Minibinder variants against Stage 0 sporulation protein A homolog

The target is the bacterial Stage 0 sporulation protein A homolog.

Target sequence: MIKVLLVDDQDILLEGLKLILGKEEGIKICGTAGNGKKAYEACKWNRPHVILMDIKMPMVNGVEATKMIKKDFPDVKVIVLTTFNDDEYIYDALKNGASGYLLKDASPSEIAAAVRTVHNGGALIQSEIAVKVINKFSELAQSNPKSHRDSRAELLTEREIEICRLLAEGKNNKEISDMLYLSEGTVKNHITKILVKLDLRDRTQLAVFTIKNNL

Starting binder: GLSMDEKIRKFVREELKKVKSKEDMEEFAEKKEKFLKENEKLFLEMEPETRLFRAVSFMVKLKDLEKKLGLKDLKSIRKAVEFVKEQLDIVKQ

Structure prediction before any mutation:
Amino acid sequence: MIKVLLVDDQDILLEGLKLILGKEEGIKICGTAGNGKKAYEACKWNRPHVILMDIKMPMVNGVEATKMIKKDFPDVKVIVLTTFNDDEYIYDALKNGASGYLLKDASPSEIAAAVRTVHNGGALIQSEIAVKVINKFSELAQSNPKSHRDSRAELLTEREIEICRLLAEGKNNKEISDMLYLSEGTVKNHITKILVKLDLRDRTQLAVFTIKNNL
Amino acid sequence: GLSMDEKIRKFVREELKKVKSKEDMEEFAEKKEKFLKENEKLFLEMEPETRLFRAVSFMVKLKDLEKKLGLKDLKSIRKAVEFVKEQLDIVKQ
């Protein structure tokens, strides 16, 4: 049973999400919050596994709230929702530890799939946002003429690099396991070890590291 | 093919790119209304909760666009709010 906290300053959207996700097997809405401060407090009481976090909220926005939550509740996974492809919010949310990034017009099945994927240690970025994320990282690599491969990449075995590449392509653990002839559990364990080796918080940061370092 | 939900999302995404002014917003909302009317059978075959969620998502998108463009008092937003209330009533039956 995946406990989901819904965070948005628009009550009617919260009601819509509750109706949609409340019908999903294995998903329970454990609470709602109208701003980032209340979302942080709800992590103490509702103990969510996953948060659907609106990015543009008054006072404490979703980027700031993600930072606060991941600092004190690192096991809580955050999926940020946005209306538009706002590049600065995308990168700041990922930097602050968000595990997923979706447009608010995502289908009900996409939102439920995102919740399940992120809970199981994956990352999910909609294709439209993925293109912008990739282009932004390409621009950053080009704008830094002294850019060079992070020395931590040398700690990775060839098998670990293969996993990173597939992960950066958006493959889930099942797909990676099928392509590399491993169990899903083995893939999950490899990803955990890679994260430790690279001092990265999650799968999304690993995808970023892979792209940034041209692995 | 695309499901009706996917068709609505594709339509909204493509037309949203063209919206730069108040007049564009009102035209965008009218085009969506016509699109739903032309596909009414497929729209009504969607689950009521999915129709409600799509209506809410559209209303929210218009409100956020209004803020982004610095606009006020749009007919399209009032109509979107009214449509959400209609879909909510259907779901609550």

All structures and outcomes described here are computed predictions, and none has been measured in an experiment.

The first mutant carries the binder edits R9->K and L65->Y and ranks worse than the start, which remains the working design. R9, in helix 1, hydrogen-bonds to the backbone of target D105 and forms a salt bridge with target E110, while L65, in helix 3, rests on target F84. The mutant cannot be placed reliably on the target, so neither edit can be singled out.

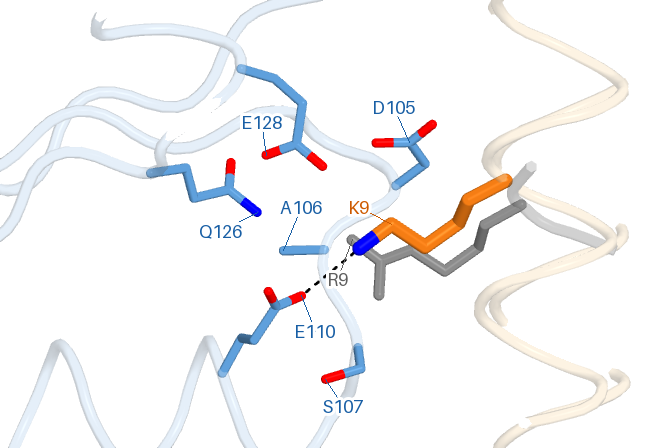
R9->K near target D105, A106, S107 and E110, with the old side chain gray, the new one orange and target residues blue. Each close-up shows one of several predicted models, with close polar atoms joined by dashes; the discussion ignores those that don't recur across predictions.

With L16->V and F53->L, the binder ranks worse. L16, in helix 1, touches target F84, and F53, in helix 3, covers a hydrophobic patch formed by target G16, L17, I20 and I111. The smaller replacements may leave gaps, though the modelled complex is too uncertain to show this.

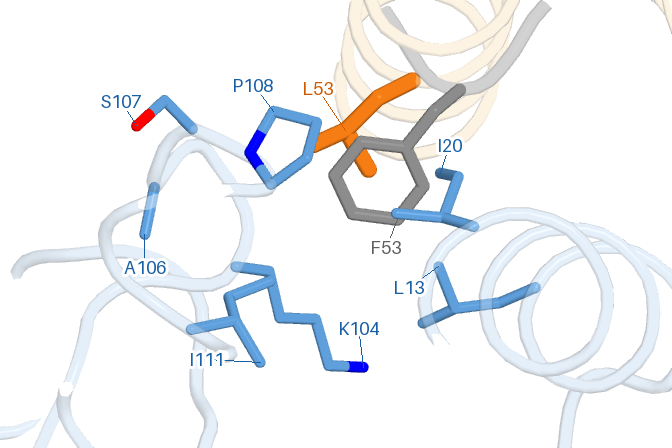
F53->L beside target L13, I20, P108 and I111.

Pairing F53->M with K61->V, both in helix 3, ranks far better and gives a new working design. M53 keeps target L17, I20 and I111 and trades G16 for P108, perhaps because a flexible chain follows this patch more closely than a rigid ring. V61 gives up the lysine's polar bonds to target T83 and D105 for a nonpolar contact with F84, while binder R9 gains a salt bridge to target D105. Either edit, or both, could account for the gain.

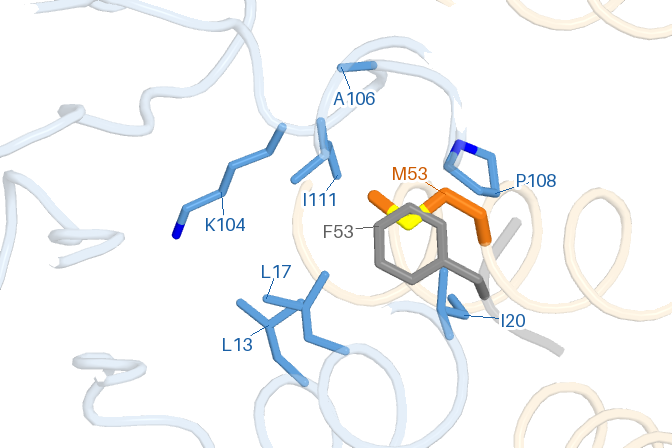
F53->M among target L17, I20, P108 and I111.

E49->Y with K67->N, also in helix 3, ranks far worse. E49 lies against target I20 and pairs with the positive charge of target K23, whereas binder K67 has no lasting contact. Tyrosine cannot form that salt bridge, but without a dependable structure for the mutant this is only a possible cause.

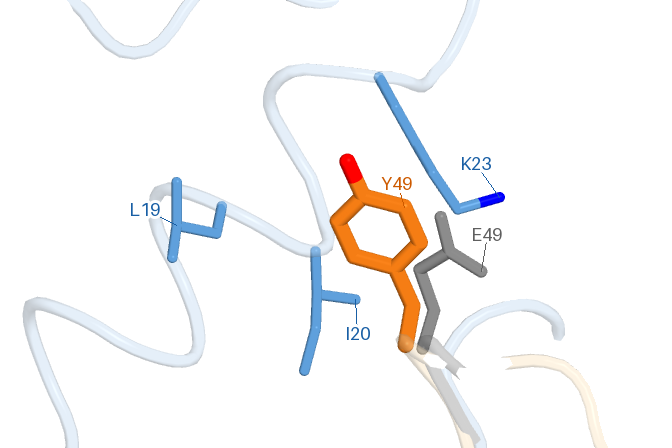
E49->Y next to target L19, I20 and K23.

The mutant combining R54->Y and K92->L ranks far worse. From helix 3, R54 hydrogen-bonds to the backbone of target D105 and A106. From helix 4, K92 pairs with target E15 and touches L19. Removing both positive side chains probably costs these polar links, although where the new residues sit is unresolved.

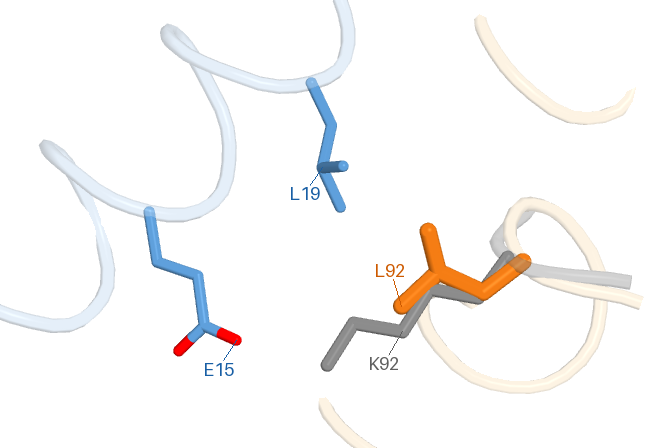
K92->L near target E15 and L19, with the mutant laid onto the earlier design's pose.

On its own, D64->Q in helix 3 ranks worse. The neutral glutamine keeps the aspartate's contact with target T83 and even adds a hydrogen bond, but binder V61 loses target F84. That loss, or the missing charge, may outweigh the extra bond.

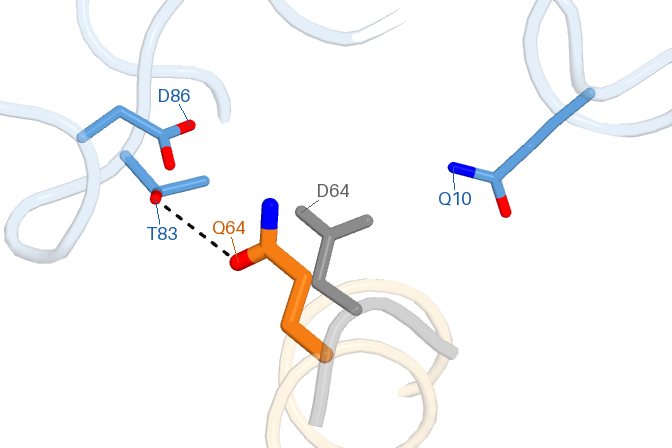
D64->Q with target Q10, T83 and D86.

The single edit L88->M, in helix 4, ranks far better and joins the working design. Leucine touches target I12 and E15, and methionine extends to L19 as well. Binder T50, L52 and K85 gain contacts with target P108, L19 and I12, respectively. Binder E49 and K92 lose their salt bridges in this model, so the broader packing appears to more than compensate.

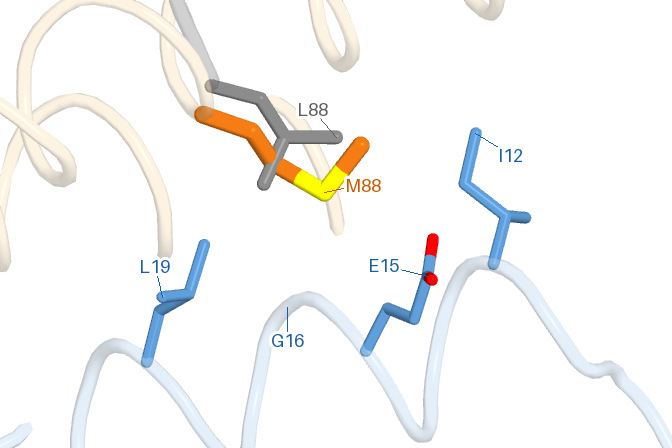
L88->M against target I12, E15, G16 and L19.

Making R9->H and S57->W together ranks worse. Histidine still hydrogen-bonds to target D105, but it is shorter and mostly neutral, and the arginine's salt bridges to target D105 and E110 disappear. In helix 3, W57 touches target D105 just as serine does, while binder R54 loses its bond to target A106. A thinner polar network around this loop is a likely explanation.

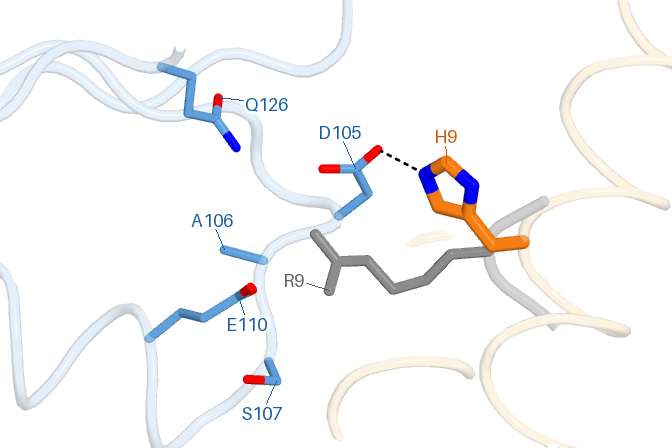
R9->H near target D105, A106, S107 and E110.

Next come T50->W and V56->L in helix 3, which rank better and are both kept. Where threonine meets only target P108, tryptophan spreads across S107, P108 and S109. L56 retains the valine's contact with target L13 and adds G16, whose lack of a side chain leaves room for a larger partner. Both edits cover more surface, and their contributions cannot be separated.

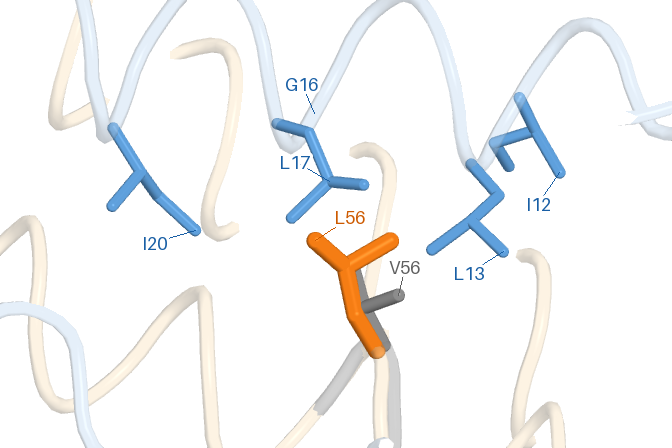
V56->L facing target I12, L13, G16, L17 and I20.

D5->N plus D64->E leaves the ranking about the same, and neither is carried forward. Binder position 5, in helix 1, only grazes target S107 with either residue. E64 stays against target T83 without the hydrogen bond that D64 makes in the working design. Taken with the glutamine mutant, this hints that negative charge matters more here than that bond.

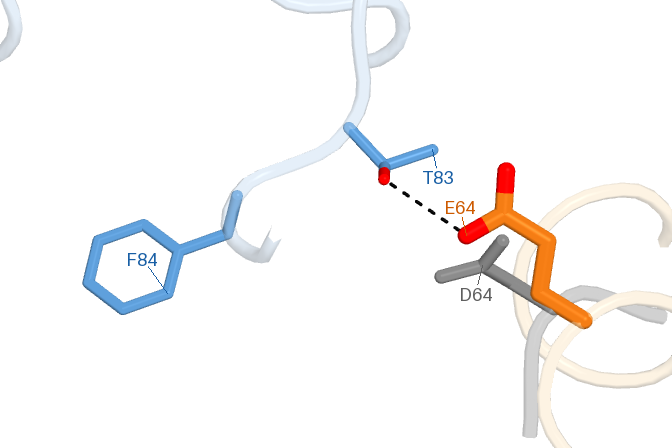
D64->E beside target T83 and F84.

A mutant with L44->E in helix 2 and S76->V in helix 4 ranks about level with the working design, which stays as it is. Neither position holds a contact with the target before or after, consistent with the neutral result.

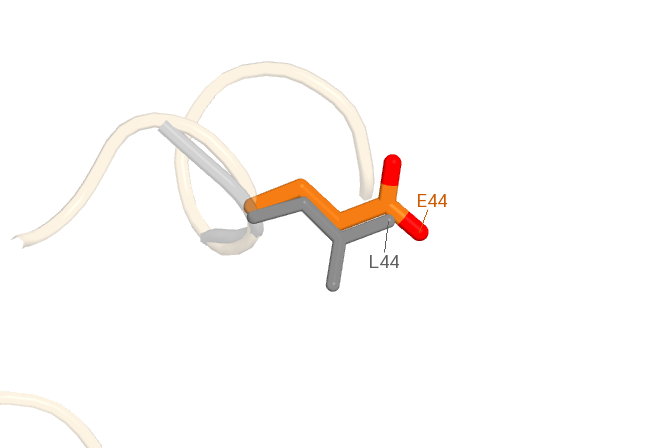
L44->E, with no target residue close enough to be drawn.

The helix 1 edits R13->P and L16->H rank worse. Proline loses the arginine's salt bridges to target D105 and E128 and, lacking a backbone NH, may also disturb the helix. H16 still meets target F84, though it is a more polar partner for that ring than leucine.

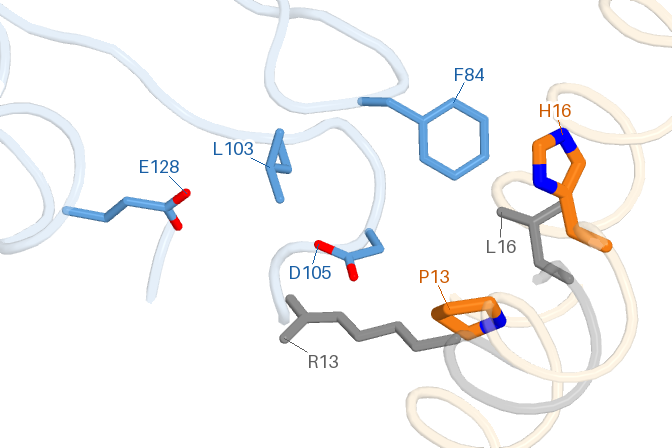
R13->P and L16->H near target F84, L103, D105 and E128.

Tried alone, R9->K ranks about the same and is not adopted. Lysine keeps the salt bridge to target E110 but touches D105 without the arginine's polar bonds, and binder L16 loses target F84. A positive charge reaching target E110 may therefore be enough. This casts suspicion on L65->Y in the first mutant, although the surrounding design has changed since then.

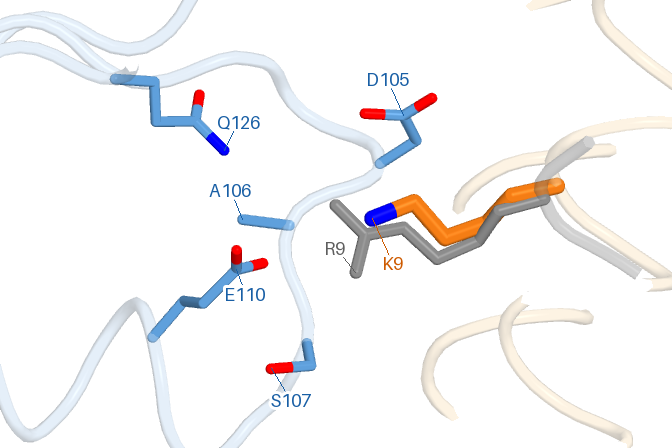
R9->K alongside target D105, A106, S107 and E110.

When R54->Y is combined with M88->H, the binder ranks far worse. Tyrosine makes no lasting contact, forfeiting the arginine's bonds to the backbone of target D105 and A106. Histidine keeps only target L19, where methionine also covers I12, E15 and G16. New contacts from binder V91 to target L19 and K23 apparently cannot offset losses at both sites.

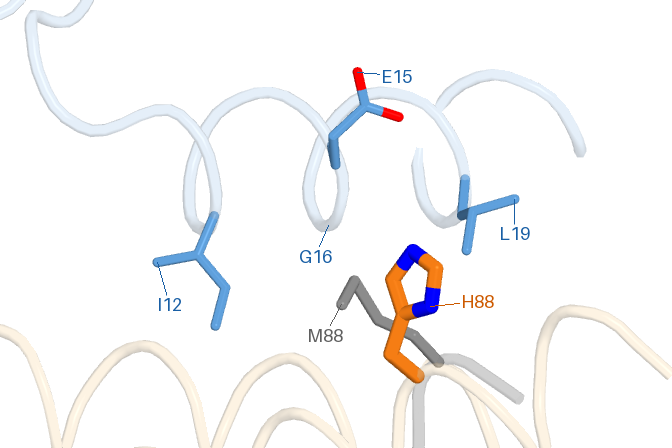
M88->H against target I12, E15, G16 and L19.

The lone edit M53->I ranks worse. Isoleucine holds target I20 and P108 but loses L17 and I111, while binder V91 gains a backbone hydrogen bond to target K23. Isoleucine and methionine are both nonpolar and similar in size, so the longer reach of the unbranched chain is probably what counts. The earlier mutant with leucine here fits that reading.

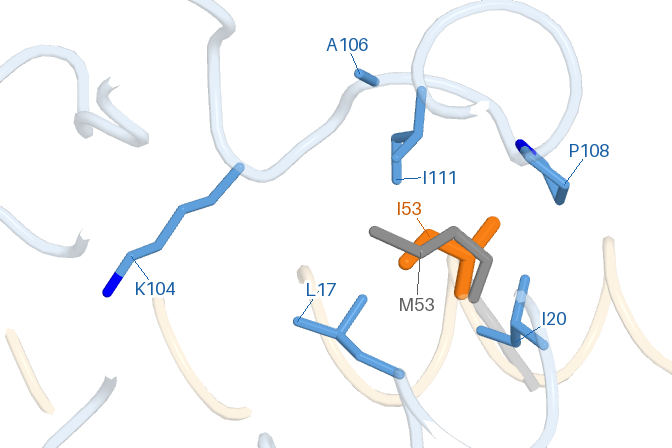
M53->I among target L17, I20, P108 and I111.

The best design overall carries T50->W, F53->M, V56->L, K61->V and L88->M. It ranks far better than the start, and its interface is predicted with confidence.

Final binder: GLSMDEKIRKFVREELKKVKSKEDMEEFAEKKEKFLKENEKLFLEMEPEWRLMRALSFMVVLKDLEKKLGLKDLKSIRKAVEFVKEQMDIVKQ

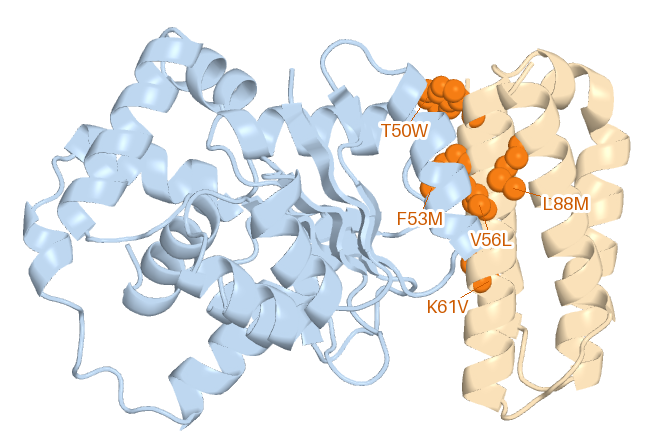
The whole final complex, with the target pale blue, the binder pale orange and the side chains that differ from the start as orange spheres.

Against this target, the predictions favor nonpolar side chains with enough reach to cover the helix from target I12 to I20 and the neighboring P108 and I111. Methionine at binder positions 53 and 88 has the most direct support, and W50 and L56 are favored as a pair. Binder L16 supplies a nonpolar partner for target F84.

The predictions also favor long, positive side chains at binder positions 9, 13 and 54, which between them engage the backbone of target D105 and A106 and the acids D105, E110 and E128. Lysine is tolerated at position 9. An acid at binder position 64, beside target T83, appears worth keeping, as do binder E49 and K92, opposite target K23 and E15.

The changes to avoid in the binder are branched side chains at 53 and glutamine at 64. Tyrosine at 49, 54 or 65, histidine at 9 or 88, and proline at 13 also look unfavorable, though each appears only alongside another edit.